Side-chain swaps in a minibinder against a DUF465 domain-containing protein

Target, a DUF465 domain-containing protein from Gammaproteobacteria: MRKHNKNLKADFNTSRSDLLRDKLLREISDYERQLAELKLNGNQVNFTMIQTYKELINARQAMLRRLPVHY

Starting minibinder, 94 residues: PLTEEEKRRIARESLEAIAEIEADLARITGPIYRRFKRRFRRWLAELKRRIAAGEALSRAELSSIKSLARFVRQMREFNRDDNRDERIEMRMAA

Backbone model:
Amino acid sequence: MRKHNKNLKADFNTSRSDLLRDKLLREISDYERQLAELKLNGNQVNFTMIQTYKELINARQAMLRRLPVHY
Amino acid sequence: PLTEEEKRRIARESLEAIAEIEADLARITGPIYRRFKRRFRRWLAELKRRIAAGEALSRAELSSIKSLARFVRQMREFNRDDNRDERIEMRMAA
């Protein structure tokens, strides 16, 4: 019976990547919920707030695309 | 309709909230936040100018200022998360 011989440094980075991915996905979901609430109110101050949330979501999505791919 | 006492209360509460917002904005760092900080600082400066000129702000304007105060406080919390996420990503790239 063969055990997989894992590179401990690669496994450590893979585990941190999974944690960061989960964290980013939760943050995106939270930002999307806050964005939806702002859109329901619809005033001029909300316009800038809406654009800010969109930029935060885009930055998080870009970070997700840069994360290593897992098997 | 607003009484003179109510107009003074709105002005005072608006200035207090603006000061809180400006303090919170000063604690937010990073390039992603620069555009919204500039836009809100410009809007707050215009509100302060209007108050100093003796213009009465509406109840709706005070409500918008308080909504911005909650938003900026939330952005401080997100700014902490942003910095943490970027630090994690940088360690993975190294």

The target site is mostly helical. It offers nonpolar side chains such as Leu20, Val45, Met49, Leu56 and Met63, polar ones such as Gln44, Thr48 and Thr52, and charged ones such as Lys23, Glu27, Glu55 and Arg66. All structures and binding outcomes here are computed estimates, and none has been measured. Each variant is made from the running best and compared with it, beginning with the starting design, which has no reliably modelled position on the target.

1. Problem: D82W replaces an acid in binder helix 3 with a large aromatic ring. Asp82 has no assignable contacts. How does the variant fare? Solution: The swap is predicted to be neutral. The binder still cannot be placed reliably, so there are no contacts to interpret.

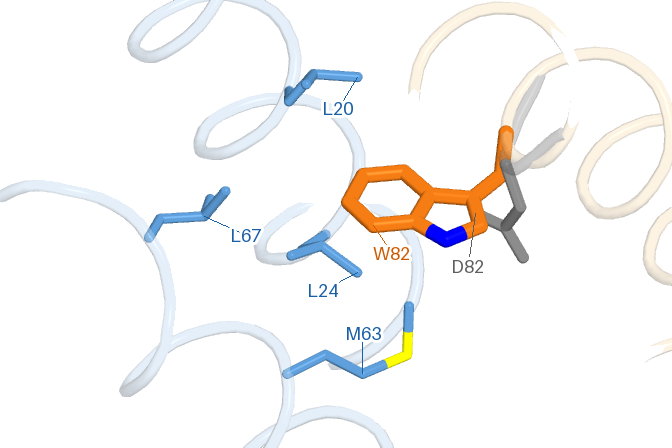
D82W, with the old binder laid onto the new pose, shows the old side chain in gray, the new one in orange, and target Leu20, Leu24, Met63 and Leu67 in blue. Each close-up shows one of several predicted models, with close polar atoms joined by dashes; the text counts only contacts that most of the models share.

2. Problem: M92L trades a flexible methionine in helix 3, its partners unknown, for a branched leucine. What is the effect? Solution: Predicted binding is about the same, and the binding mode stays uncertain.

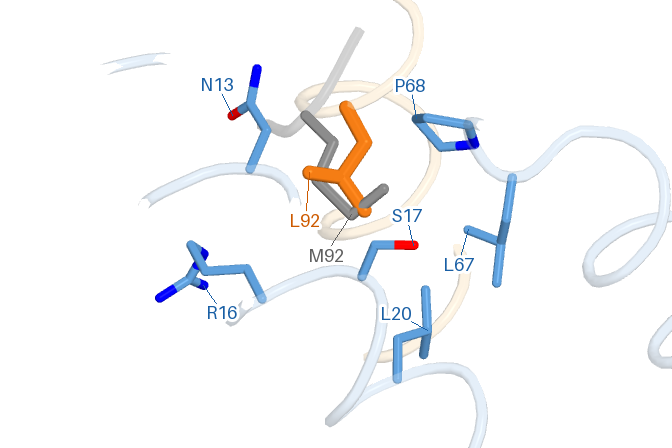
M92L is shown with target residues including Arg16, Ser17 and Leu20.

3. Problem: M75W enlarges another helix 3 methionine whose contacts are undefined. Does the bulk matter? Solution: There is no predicted gain or loss. The added ring leaves the binder without a settled placement.

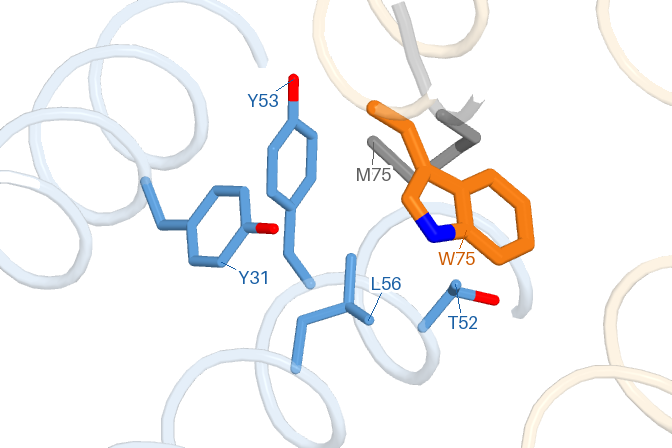
M75W is shown with target Tyr31, Thr52, Tyr53 and Leu56.

4. Problem: R84E+R91W turns two helix 3 arginines, neither with known partners, into an acid and an aromatic. What follows? Solution: The pair is predicted to be neutral. No dependable interface appears, and the starting design remains the running best.

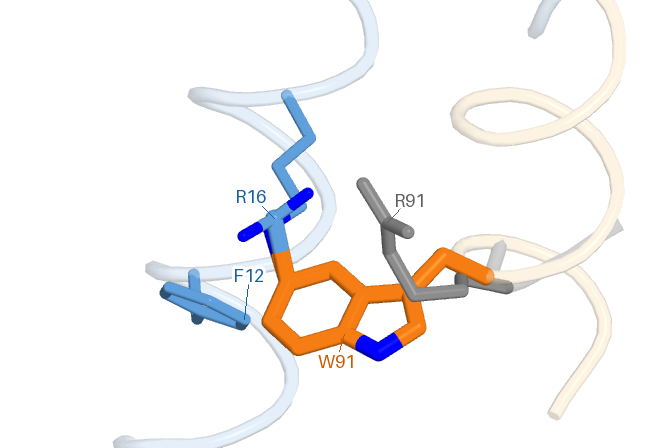
R91W is shown with target Phe12 and Arg16.

5. Problem: W43L puts a smaller aliphatic side chain in helix 2, where Trp43 has no assignable contacts. How does the variant fare? Solution: It is predicted to bind far more tightly and becomes the running best. The binder now has a defined position, with Leu43 resting against target Gln44, Val45 and Thr48. Leucine probably fits a space too tight for tryptophan, letting the helices come together.

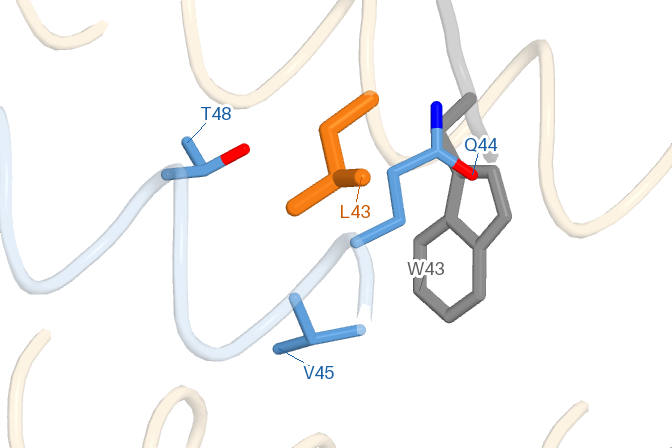
W43L is shown with target Gln44, Val45 and Thr48.

6. Problem: D85A+E89I removes two helix 3 acids. Asp85 forms a salt bridge with target Lys23 but lies near the like charge of target Glu27. Glu89 touches target Met63 and pairs with target Arg66. What happens? Solution: Predicted binding hardly changes, and the swaps are not kept. Ala85 grazes target Leu20, while Ile89 lies against target Leu20 and Met63. Nonpolar contact and reduced repulsion may offset the lost salt bridges.

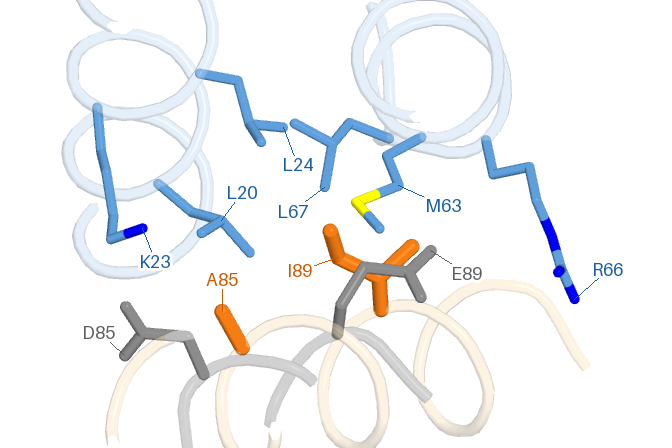
D85A+E89I is shown with target residues including Leu20, Lys23, Met63 and Arg66.

7. Problem: F40L+D85E replaces a helix 2 ring that contacts target Thr48 and Thr52, and lengthens the helix 3 acid paired with target Lys23. What is the result? Solution: The predicted loss is large, and the variant is set aside. The binder can no longer be placed reliably. Leucine may fit the threonines poorly, or glutamate may upset the local charge arrangement, but the effects cannot be separated.

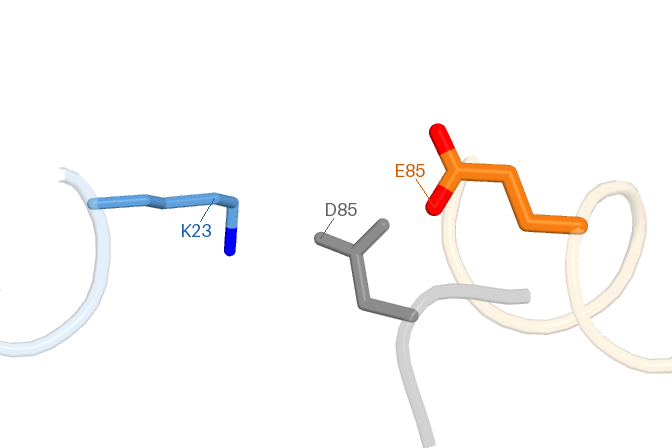
D85E is shown with target Lys23, the variant laid onto the earlier design's pose.

8. Problem: L68V shortens a helix 3 side chain that sits against target Val45 and Met49. How does the design respond? Solution: The swap is predicted to be strongly deleterious and is dropped. No trustworthy binding mode remains. Valine has less reach and is less favorable in helices, so it probably cannot maintain the packing on this nonpolar patch.

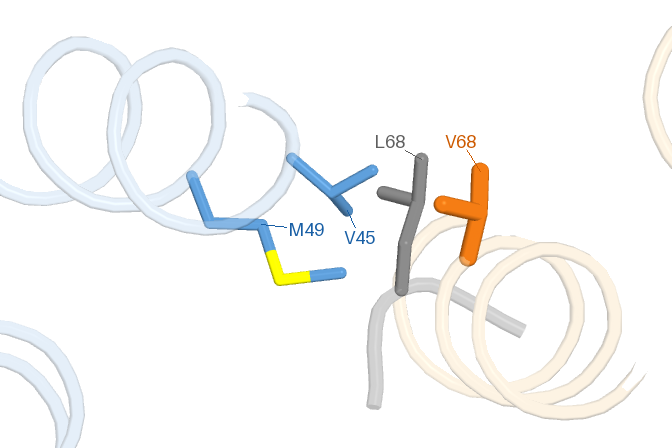
L68V is shown with target Val45 and Met49.

9. Problem: F36I exchanges a helix 2 ring, which touches target Thr52, Glu55 and Leu56, for a branched aliphatic group. What is the effect? Solution: It is predicted to be neutral, so the running best still carries only W43L. Ile36 keeps contact with target Thr52 and Leu56, suggesting that either hydrophobic shape can serve.

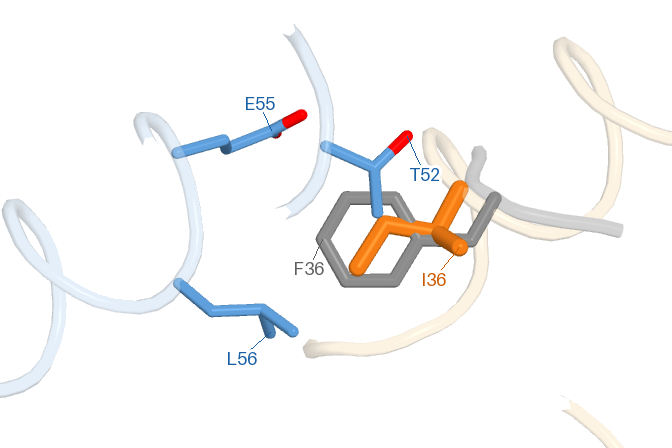
F36I is shown with target Thr52, Glu55 and Leu56.

10. Problem: F78K introduces a positive charge in helix 3, where Phe78 makes no consistent target contact. What follows? Solution: Predicted binding is stronger, and F78K joins the running best. Lys78 forms a salt bridge with target Glu27. This likely helps by giving a complementary partner to a target acid that also has binder Asp85 nearby.

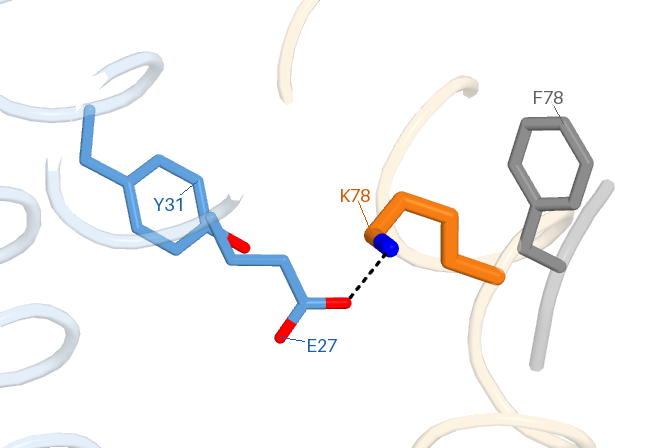
F78K is shown with target Glu27 and Tyr31.

11. Problem: F36I+E89V alters helices 2 and 3. In the running best, Phe36 contacts target Thr52, while Glu89 touches target Met63, Arg66 and Leu67, with a salt bridge to the arginine. How does the pair fare? Solution: It is predicted to be beneficial, and both swaps are kept. Ile36 meets target Thr52, Glu55 and Leu56, and Val89 meets target Met63 and Arg66 without the salt bridge. Binder Ser67 loses its packing against target Met49. The earlier neutral result for F36I points toward valine's nonpolar contact, but that variant lacked Lys78, so the credit is uncertain.

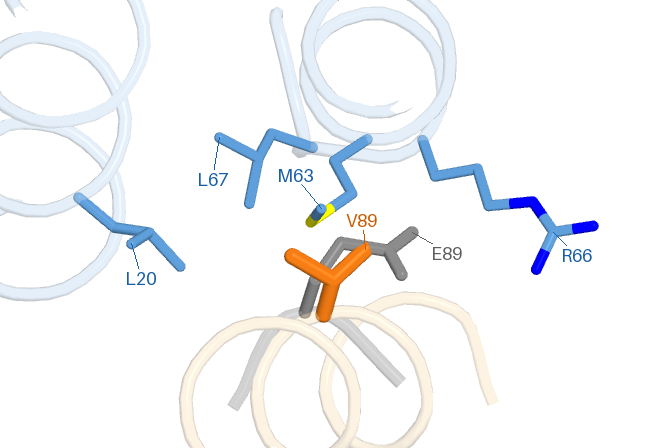
E89V is shown with target Leu20, Met63, Arg66 and Leu67.

12. Problem: R35E reverses a helix 2 charge that only brushes target Glu55. Does it matter? Solution: Predicted binding stays level, and the running best stands. Glu35 makes no lasting target contact, so it may simply avoid the like charge.

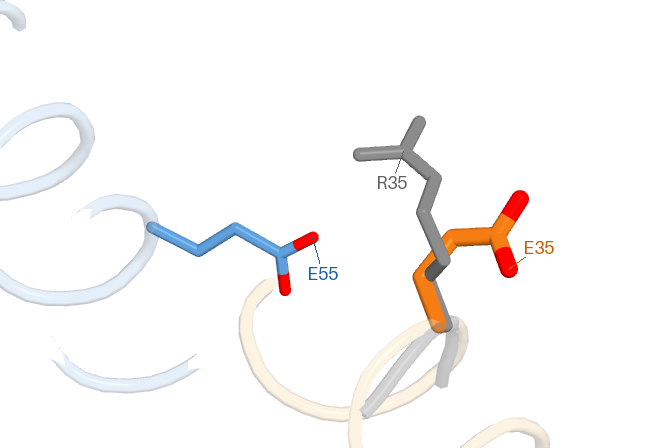
R35E is shown with target Glu55.

13. Problem: R39E+S67A reverses a helix 2 charge and removes a helix 3 hydroxyl. Arg39 lies against target Thr48 and Gln51, hydrogen-bonds to target Thr52 and forms a salt bridge with target Glu55. Ser67 grazes target Met49. What happens? Solution: The pair is predicted to be neutral and is not kept. Glu39 has no steady partner, Ala67 still grazes the methionine, and binder Tyr33 gains contact with target Leu56. That gain may compensate, or the arginine may contribute less than its contacts suggest.

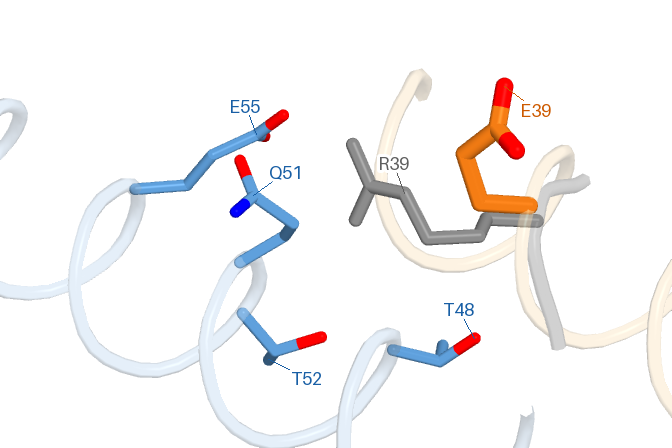
R39E is shown with target Thr48, Gln51, Thr52 and Glu55.

14. Problem: R91K preserves the charge of a helix 3 residue with no consistent target contact. What is the result? Solution: Neither gain nor loss is predicted, and arginine stays. Lys91 also finds no regular partner, which probably explains the indifference.

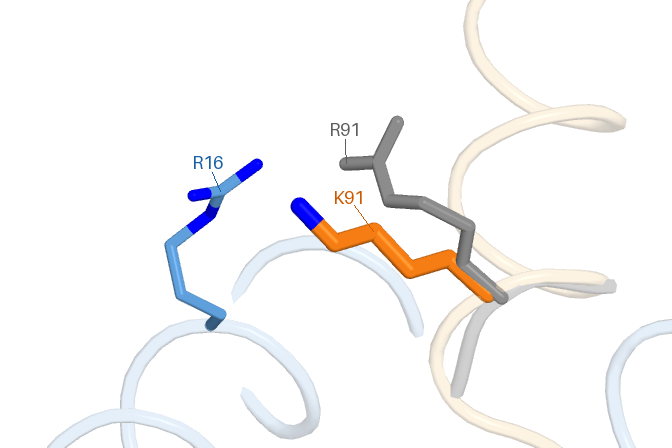
R91K is shown with target Arg16.

15. Problem: R91W replaces the same unengaged arginine with a bulky, uncharged ring. How does this compare with the running best? Solution: Predicted binding is similar, so the swap is left out. Binder Arg39 gains a hydrogen bond to target Gln51, but Trp91 itself makes no steady contact. The position appears to lie outside the interface.

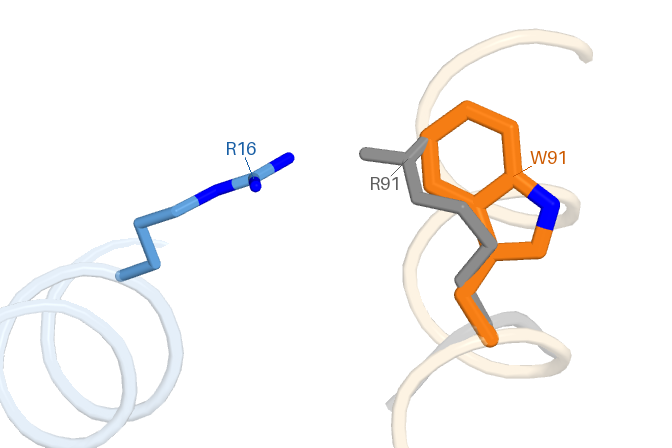
R91W is shown with target Arg16.

16. Problem: R39N+A93Q shortens the helix 2 arginine that reaches target Thr48, Gln51, Thr52 and Glu55, and extends a helix 3 alanine that skims target Arg66. What follows? Solution: The variant is predicted to be neutral and is not adopted. Asn39 only brushes target Thr48, while Gln93 settles against target Arg66. Binder Ile32 gains contact with target Ala59, and binder Leu47 loses contact with target Val45. These changes may roughly cancel.

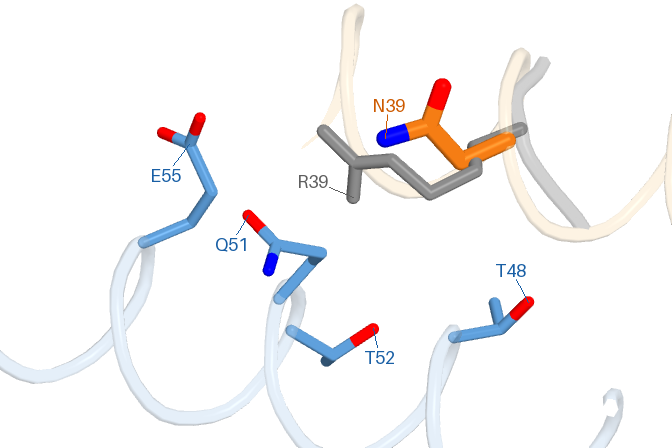
R39N is shown with target Thr48, Gln51, Thr52 and Glu55.

17. Problem: E46D+A93L shortens a helix 2 acid in light contact with target Gln44 and enlarges the alanine that skims target Arg66. What is the effect? Solution: Predicted binding is essentially unchanged, and neither swap is kept. Asp46 hydrogen-bonds to target Gln44, and Leu93 rests on target Arg66. Such contacts may be too exposed to water to add much.

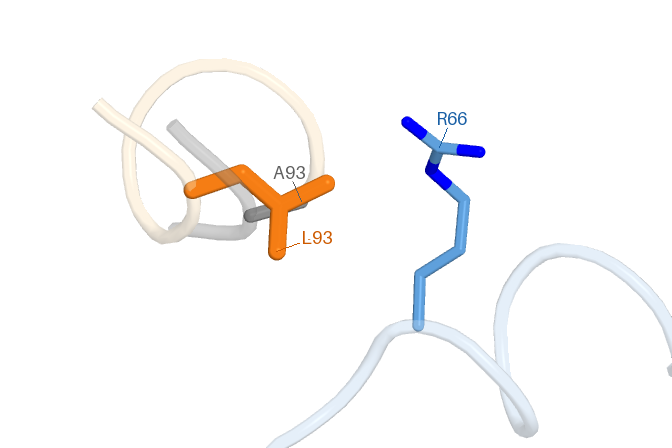
A93L is shown with target Arg66.

18. Problem: F40I puts isoleucine in place of the helix 2 ring lying against target Thr48 and Thr52. How does the variant fare? Solution: It is predicted to bind more tightly and becomes the running best. Ile40 scarcely reaches the threonines, but binder Tyr33, Ile65 and Ser67 gain packing against target Leu56, Val45 and Met49, respectively. Isoleucine may let the surrounding surfaces seat better. Smaller size alone is a doubtful explanation, since leucine here, together with D85E, gives a large predicted loss.

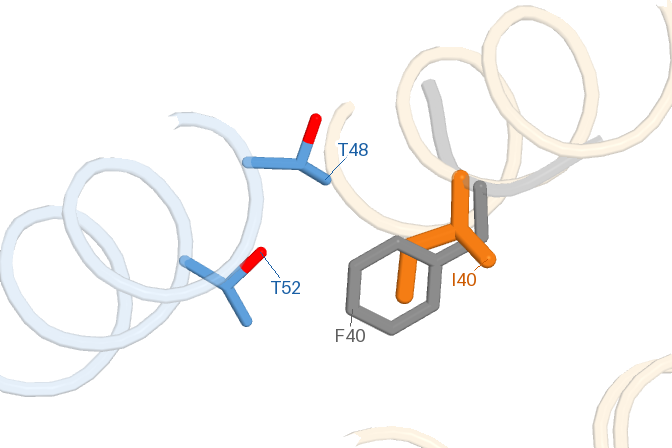
F40I is shown with target Thr48 and Thr52.

19. Problem: I88W enlarges a helix 3 side chain that contacts target Arg16 and Leu20. What happens? Solution: The swap is predicted to be neutral and is not kept. Trp88 retains those partners and adds target Ser17, but binder Met92 loses its packing against target Arg16 and Ser17. The ring seems to take over surface its neighbor already covers.

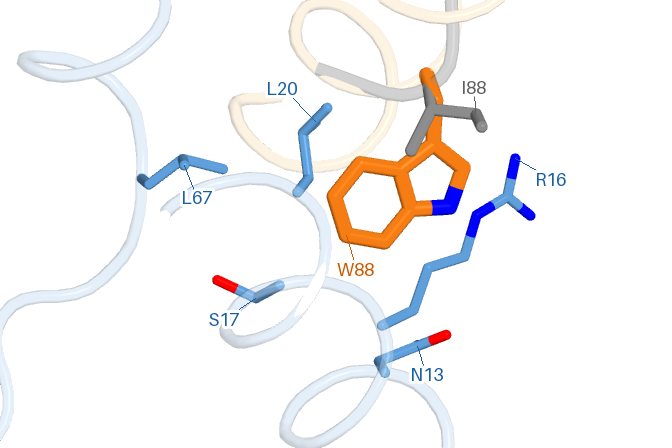
I88W is shown with target residues including Arg16, Ser17 and Leu20.

The best design overall carries F36I+F40I+W43L+F78K+E89V. It has a confidently modelled interface and is predicted to bind far more tightly than the start.

Final sequence: PLTEEEKRRIARESLEAIAEIEADLARITGPIYRRIKRRIRRLLAELKRRIAAGEALSRAELSSIKSLARFVRQMREKNRDDNRDERIVMRMAA

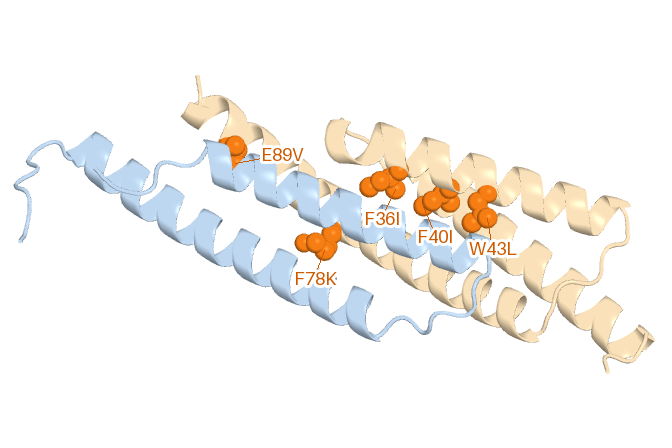
The final complex shows the target in pale blue and the binder in pale orange, with side chains that differ from the start as orange spheres.

The predictions favor a closely fitted hydrophobic face on binder helices 2 and 3. Leucines at binder positions 43 and 68 meet the surface around target Val45, and isoleucine is preferred to phenylalanine at 40. Position 36 accepts either of those two side chains beside target Thr52. Binder Phe71 and Met75 also cover target Thr52 and Leu56, although no variant probes them within a defined interface.

Farther along helix 3, the predictions favor lysine at 78 opposite target Glu27 and, less certainly, valine at 89 against target Met63 and Arg66. Binder Asp81 and Asp85 pair with target Lys23, and binder Asp82 with target Arg60, though none is shown to be essential. Binder positions 35, 39, 46, 88, 91 and 93 tolerate the swaps tried without a predicted gain, even when contacts are added. The choices to avoid are tryptophan at 43, valine at 68, and the combination F40L+D85E.